The target was Smoothelin-b-like, from Osteoglossocephalai.

Target sequence: MEQNVDIQNFSSSWSDGLAFCALVHNFFPTAFDYSALQASERRNNFHTAFRVAEELADCPPLLDVDDLLRMEEPDWKCIYTYIQELYRCLVEKGLVKTKKSS

Starting minibinder sequence: QLPPGRLRVFEIARYKDGKLYYRYFVMIEAKDPDAMTEDQKQLVLAMFQYVITGSEKDFEKGMKLLEKVLKNDPDLKKQYEKYFQ

Co-folded model of the target and the binder:
Amino acid sequence: MEQNVDIQNFSSSWSDGLAFCALVHNFFPTAFDYSALQASERRNNFHTAFRVAEELADCPPLLDVDDLLRMEEPDWKCIYTYIQELYRCLVEKGLVKTKKSS
Amino acid sequence: QLPPGRLRVFEIARYKDGKLYYRYFVMIEAKDPDAMTEDQKQLVLAMFQYVITGSEKDFEKGMKLLEKVLKNDPDLKKQYEKYFQ
């Protein structure tokens, strides 16, 4: 729900992995139990989100989990690039529709 | 050879009280994220927040940011208008 994730930037807001999980869970609500996740379990959170996105949306795991864990703040360009790819994959799967332009 | 920034309008299905309805939300696709303005970044963030929460408050914030972005960028405004004409 809205109290669990507050996305304020493309860097530190994504550092515990919960924002990735929340985004993916929105499209695959039965893939995992979001309410059971803990912010402190960063490796599990990243792995869960990226695994589900790859398995169910065919989104390649562009971000290296070990690199994310090593950084205090993720590189915002890398985060943004991954999210764009995720949305492209969701559109290709028919889970998000683009509005046709005139 | 894609331009640095491209406005995309997405349709997302929502449920409230068992009724299906649709919202249009906006993303800026950027091959080079360094070309994005701060307002464009804030727009995309507000739209993601809405996707996650489903909150109409978050949607309204995103729509106000969209208005600001389009006012200051005639090319993006032209792209946006094509989705509705």

All structures and changes in binding described here came from computation, not measurement.

The first candidate carried F10→L in strand 1 of the binder, where F10 had packed against target V91, V96 and T98. In silico, its affinity improved greatly over the starting design, and it became the current lead. L10 lay against target Y87 and V96. Binder M27 and E29 replaced F25 and F48 against that tyrosine, suggesting that the smaller side chain let the strands settle more favorably.

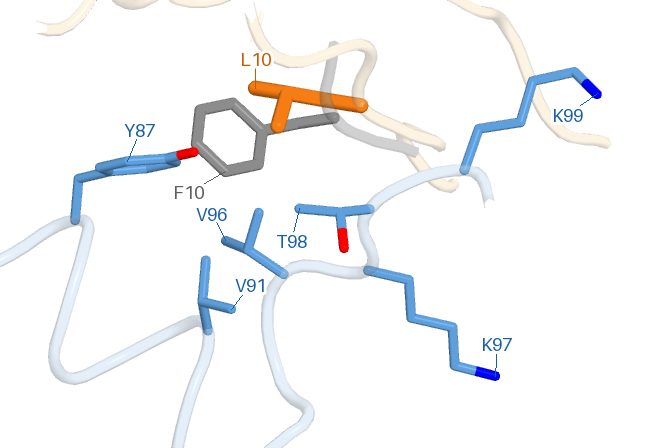
F10→L, with the old side chain in gray, the new one in orange, and target residues including Y87, V91, V96 and T98 in blue. The close-ups each come from a single predicted structure, whose polar contacts are dashed; the description keeps to bonds found in a majority of the models.

The next candidate combined E11→P in strand 1 with L45→T in helix 1. E11 had shared a backbone hydrogen bond with target K97, and L45 had packed against target I7, N9 and F10. Together, the swaps sharply decreased predicted affinity, and no reliable complex emerged. Proline lacks the amide hydrogen used in strand pairing, and threonine offers less hydrophobic surface, so either could have been responsible.

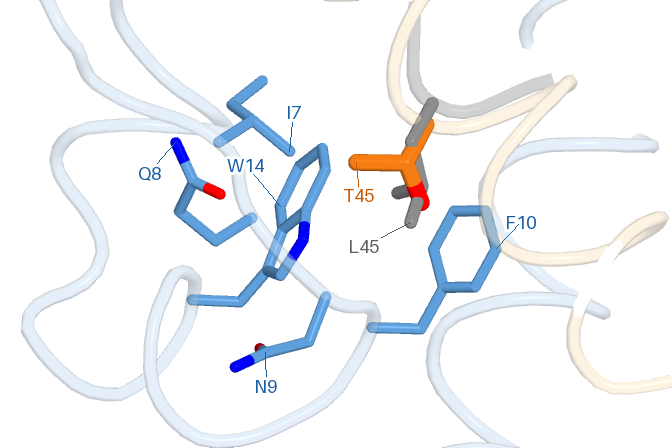
L45→T near target I7, N9 and F10.

K41→V in helix 1 was paired with Y83→H in helix 3. K41 had rested on target F10 and W76, while Y83 had touched target K99 and S101 and formed a backbone hydrogen bond to K99. Carrying both, the binder was impaired in modelled binding relative to the current lead. V41 no longer reached W76, and H83 touched K99 and K100 without the hydrogen bond. Either loss may have mattered.

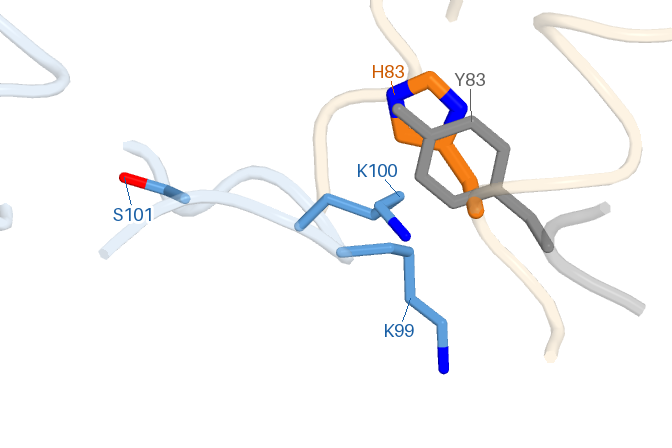
Y83→H near target K99, K100 and S101.

K82→S shortened a helix 3 residue that had only grazed target S101 and S102. Taken alone, this variant was predicted to bind about as tightly as the current lead and was not kept. S82 still brushed S101, consistent with a peripheral position.

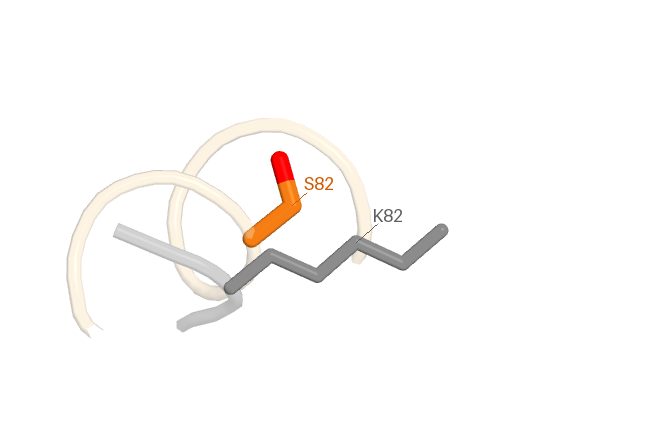
K82→S, with no target residue near enough to be drawn.

Another candidate joined P33→L, in a loop lying on target W76 and Y80, with I52→L, at a helix 1 position touching target A22 and L23. Its computed affinity was on par with the current lead, which stayed in place. L33 added target K77, and L52 added target V5, I7 and N26. Losses elsewhere, including the backbone hydrogen bond from binder A30 to target Y80, may have offset these gains.

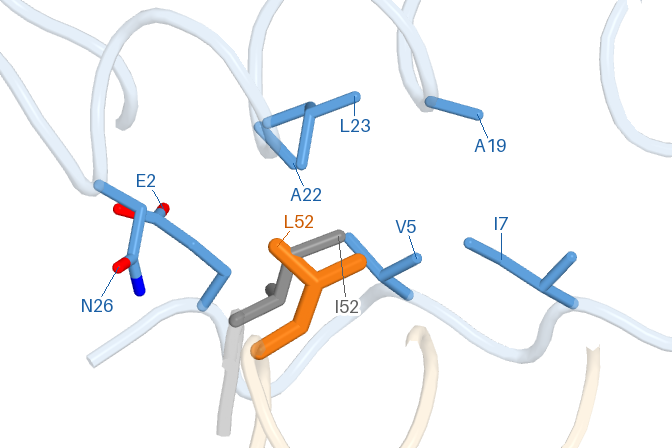
I52→L among target V5, I7, A22, L23 and N26.

Q49→R and I52→T both altered helix 1. Q49 had hydrogen-bonded to the backbone of target V5 and I7, and I52 had packed against target A22 and L23. The pair greatly decreased predicted affinity. R49 formed a salt bridge with target D6 but lost the bond to V5, while T52 brought a polar hydroxyl to the same nonpolar neighbors. The new charge pairing apparently could not compensate.

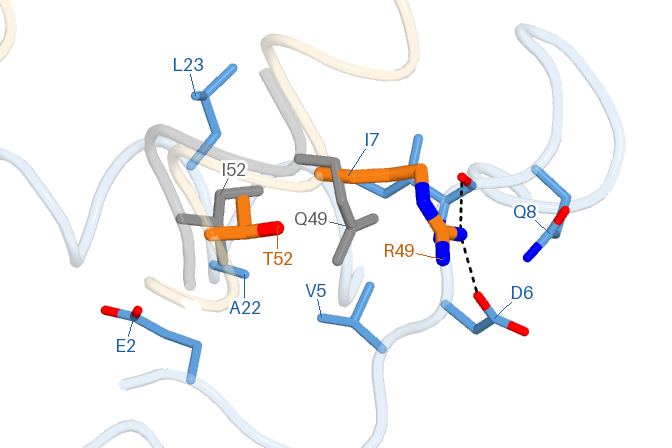
Q49→R and I52→T near target V5, D6, I7, A22 and L23.

In strand 1, L10→F accompanied E11→Y. L10 had touched target Y87 and V96, and E11 had paired with target K97. With these swaps, modelled binding was severely impaired. Y11 preserved the backbone pairing and F10 added target T98, but binder E29 no longer packed on Y87. Because L10→F reversed the first gain, the restored ring was the likelier cause.

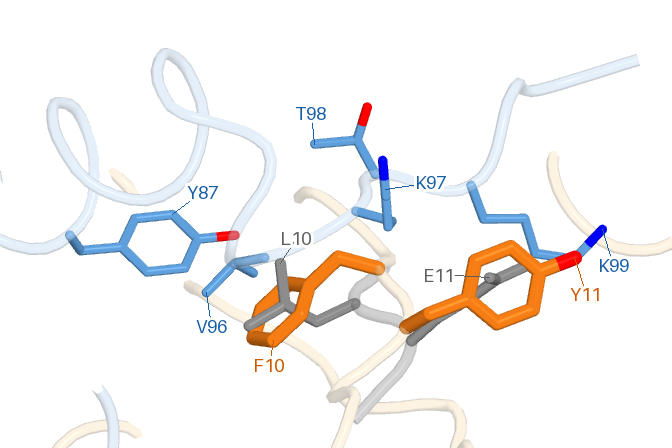
L10→F and E11→Y near target Y87, V96, K97 and T98.

E29→N changed a strand 2 residue that had both packed against and hydrogen-bonded to target Y87. On its own, this variant was expected to bind less tightly than the current lead. N29 made only glancing contact with target Y80 and Q84, and was probably too short to maintain the Y87 interaction this lead used.

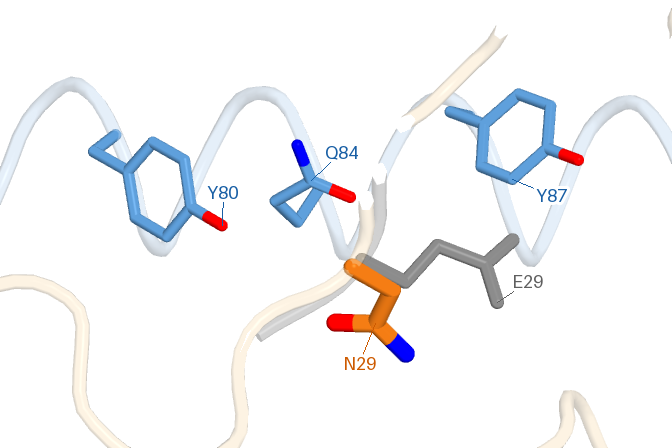
E29→N near target Y80, Q84 and Y87.

Q49→D was combined with Y83→F. Q49 had bonded to the backbone of target V5 and I7, and Y83 had engaged target K99 and S101. In silico, affinity declined steeply. F83 retained its backbone bond to K99, whereas D49 lost the bond to V5 and placed a negative charge beside target D6. Repulsion may have contributed, although the earlier arginine candidate also fared poorly, making the lost V5 bond a common suspect.

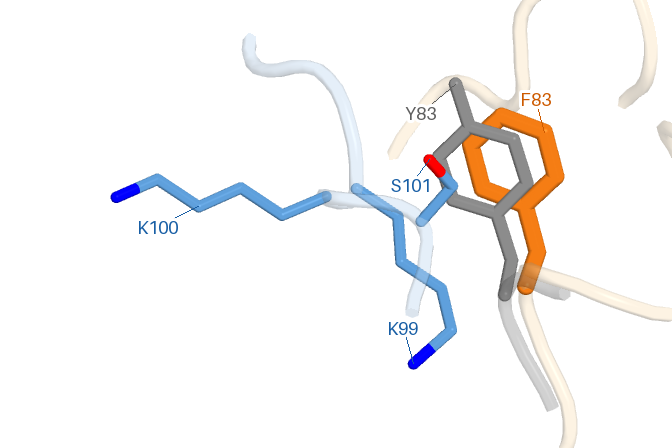
Y83→F near target K99, K100 and S101.

The following candidate carried L20→I, at a strand 2 position without stable target contact, and F48→T, where the helix 1 ring had packed against target L23 and I83. These swaps increased predicted affinity, and the candidate became the current lead. I20 remained out of contact. T48 touched target W14 and L23 and hydrogen-bonded to target Y87, against which binder F25 now packed in place of L10 and E29. A small hydroxyl-bearing residue plausibly suited this site, though neither swap was tested alone.

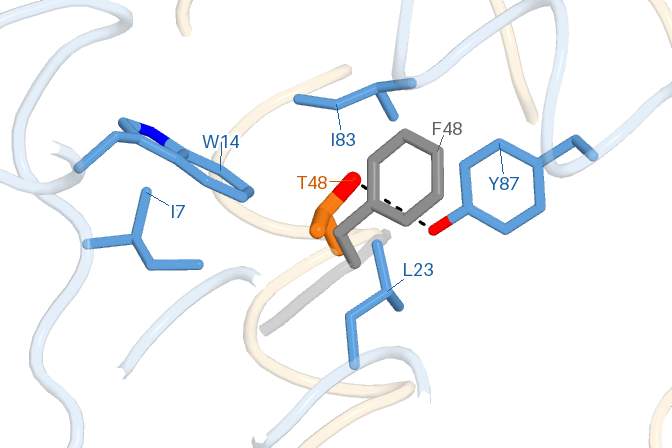
F48→T among target W14, L23, I83 and Y87.

L10→F was then paired with E11→P. In the current lead, L10 touched target V96 and T98, and E11 paired with target K97. The resulting binder was greatly impaired in predicted binding, and its placement on the target was uncertain. Both proline candidates had now lacked a dependable complex, consistent with broken strand pairing, although phenylalanine was itself unfavorable here.

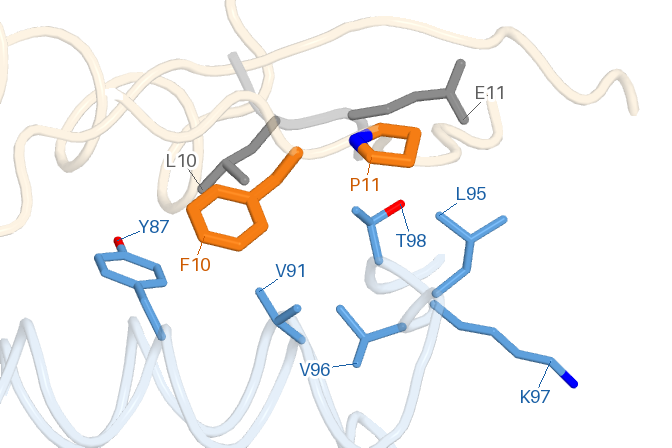
L10→F and E11→P near target V96, K97 and T98.

E11→K reversed the charge of the residue packed against and backbone-bonded to target K97. Taken alone, it was predicted to bind less tightly than the current lead. Both interactions persisted, so the likely cost was placing one positively charged lysine beside another.

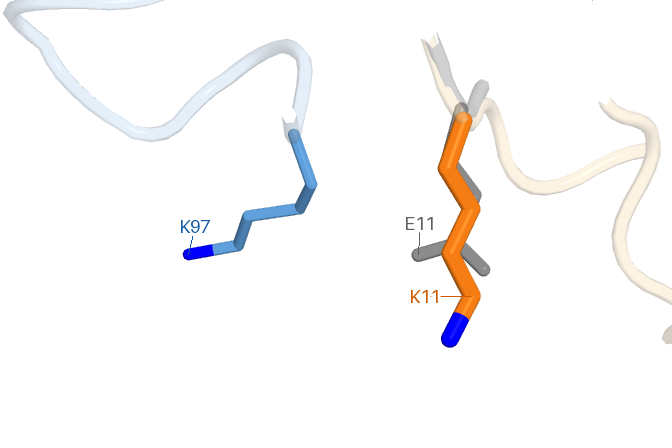
E11→K beside target K97.

I12→V in strand 1 came with K41→R. I12 had packed against target F27, and K41 against target F10 and W76. Computed affinity declined relative to the current lead. V12 left F27 and merely skimmed target N26, R41 kept only W76, and binder T48 lost its hydrogen bond to target Y87. Reduced aromatic packing at either site could have contributed.

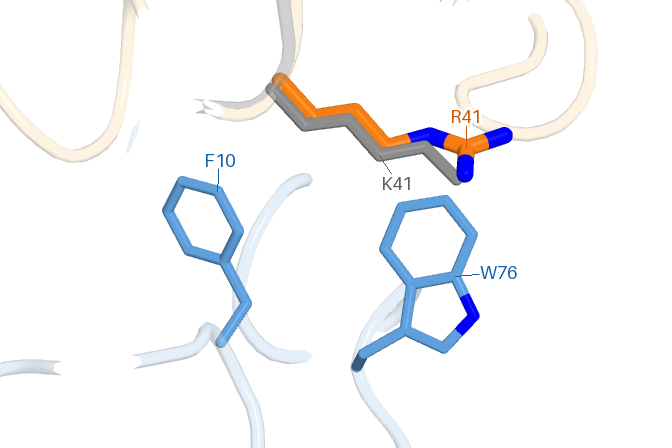
K41→R near target F10 and W76.

G5→L in strand 1 and D75→E in helix 3 replaced residues with no lasting target contact. Together they increased predicted affinity, and this candidate became the current lead. Neither new residue engaged the target steadily, and binder V51 lost a backbone hydrogen bond to target N26, so the contacts did not explain the gain.

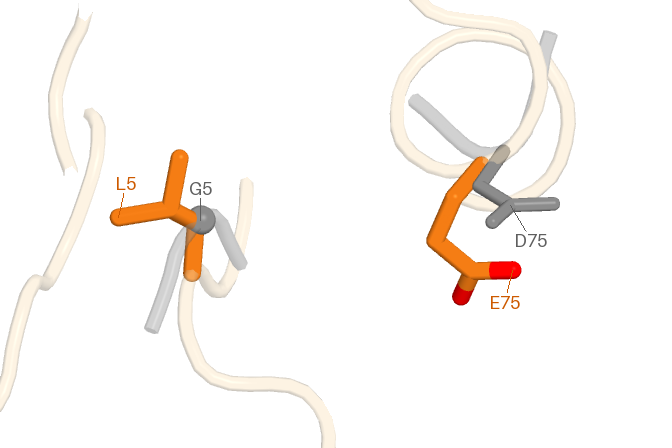
G5→L and D75→E, with no target residue within drawing range.

E11→Q was combined with E29→K. E11 had paired with target K97, while E29 now rested on target Q84. Modelled binding was essentially unchanged, and the swaps were dropped. Q11 kept the backbone bond, and K29 lightly touched target Y80 and Q84. Position 29 may have mattered less once it no longer packed against target Y87.

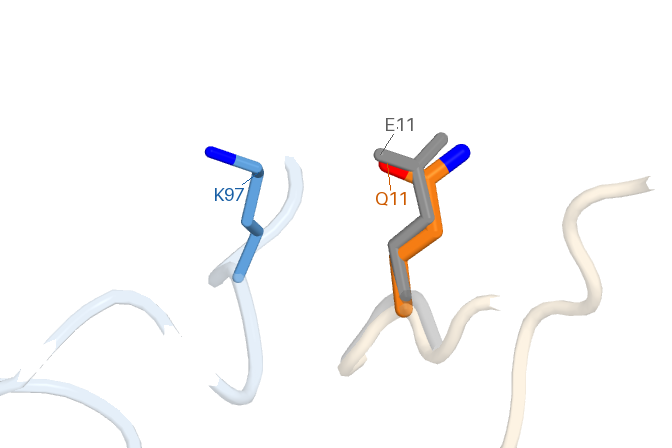
E11→Q beside target K97.

L45→M altered the helix 1 residue packed against target I7, N9 and F10. By itself, it was expected to bind less tightly than the current lead. M45 had the same partners, leaving the decline unexplained by contacts, though branched leucine may have fitted better than flexible methionine.

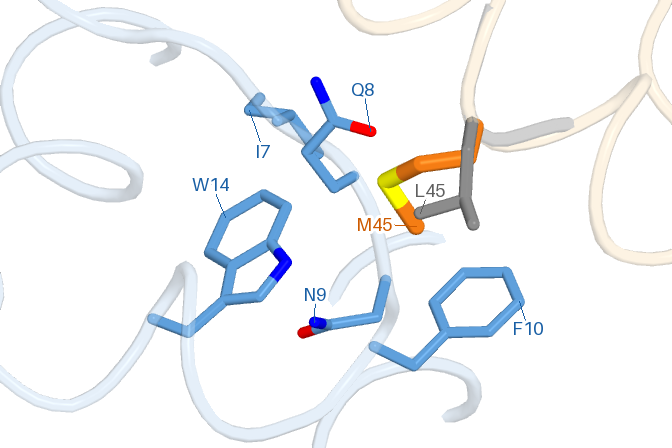
L45→M near target I7, N9 and F10.

M27→F in strand 2 accompanied Y83→R. M27 had touched target Y87, and Y83 had packed against and backbone-bonded to target K99. In silico, affinity was on par with the current lead, and neither swap was retained. F27 spread across target Y80, I83, Q84 and Y87, while R83 preserved both K99 interactions. Broader packing might have been offset by the added positive charge near K99.

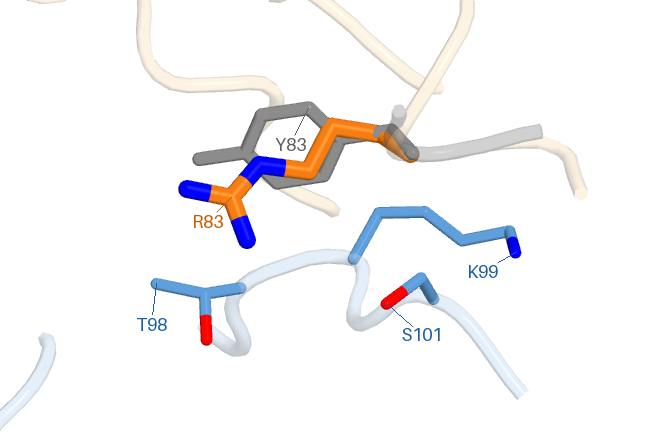
Y83→R near target T98, K99 and S101.

E11→Y was tested alone at the position paired with target K97. It did not appreciably alter predicted affinity and was not adopted. Y11 kept the packing and backbone bond, suggesting that a negative charge was dispensable and further implicating L10→F in the earlier combined decline.

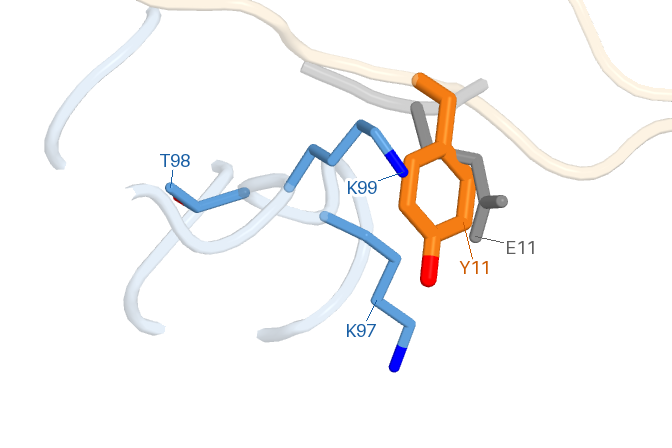
E11→Y near target K97, T98 and K99.

The best design overall carried G5→L, F10→L, L20→I, F48→T and D75→E. It had a confidently modelled interface and was predicted to bind far better than the starting design.

Final sequence: QLPPLRLRVLEIARYKDGKIYYRYFVMIEAKDPDAMTEDQKQLVLAMTQYVITGSEKDFEKGMKLLEKVLKNDPELKKQYEKYFQ

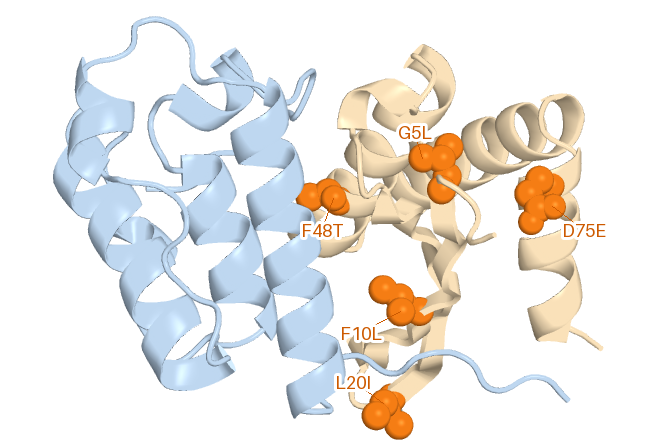
The final complex, with the target in pale blue, the binder in pale orange, and side chains differing from the start as orange spheres.

Overall, the predictions favored a binder strand whose V9 and E11 paired through their backbones with target K99 and K97. Leucine was clearly preferred to phenylalanine at binder position 10. Position 11 accepted glutamate, tyrosine and, in combination, glutamine, whereas lysine and proline-bearing candidates were disfavored. Binder I12 covered target F27, F25 and M27 lay against target Y87, and the loop around P33 and D34 met target W76, K77 and Y80.

Along binder helix 1, the predictions favored K41 spanning target F10 and W76, leucine at 45, threonine at 48 bonding to target Y87, neutral glutamine at 49 reaching the target backbone, and isoleucine or leucine at 52. They argued against methionine at 45 and, on the weaker evidence of paired swaps, against shortening I12, replacing K41, placing a charge at 49 or making position 52 polar.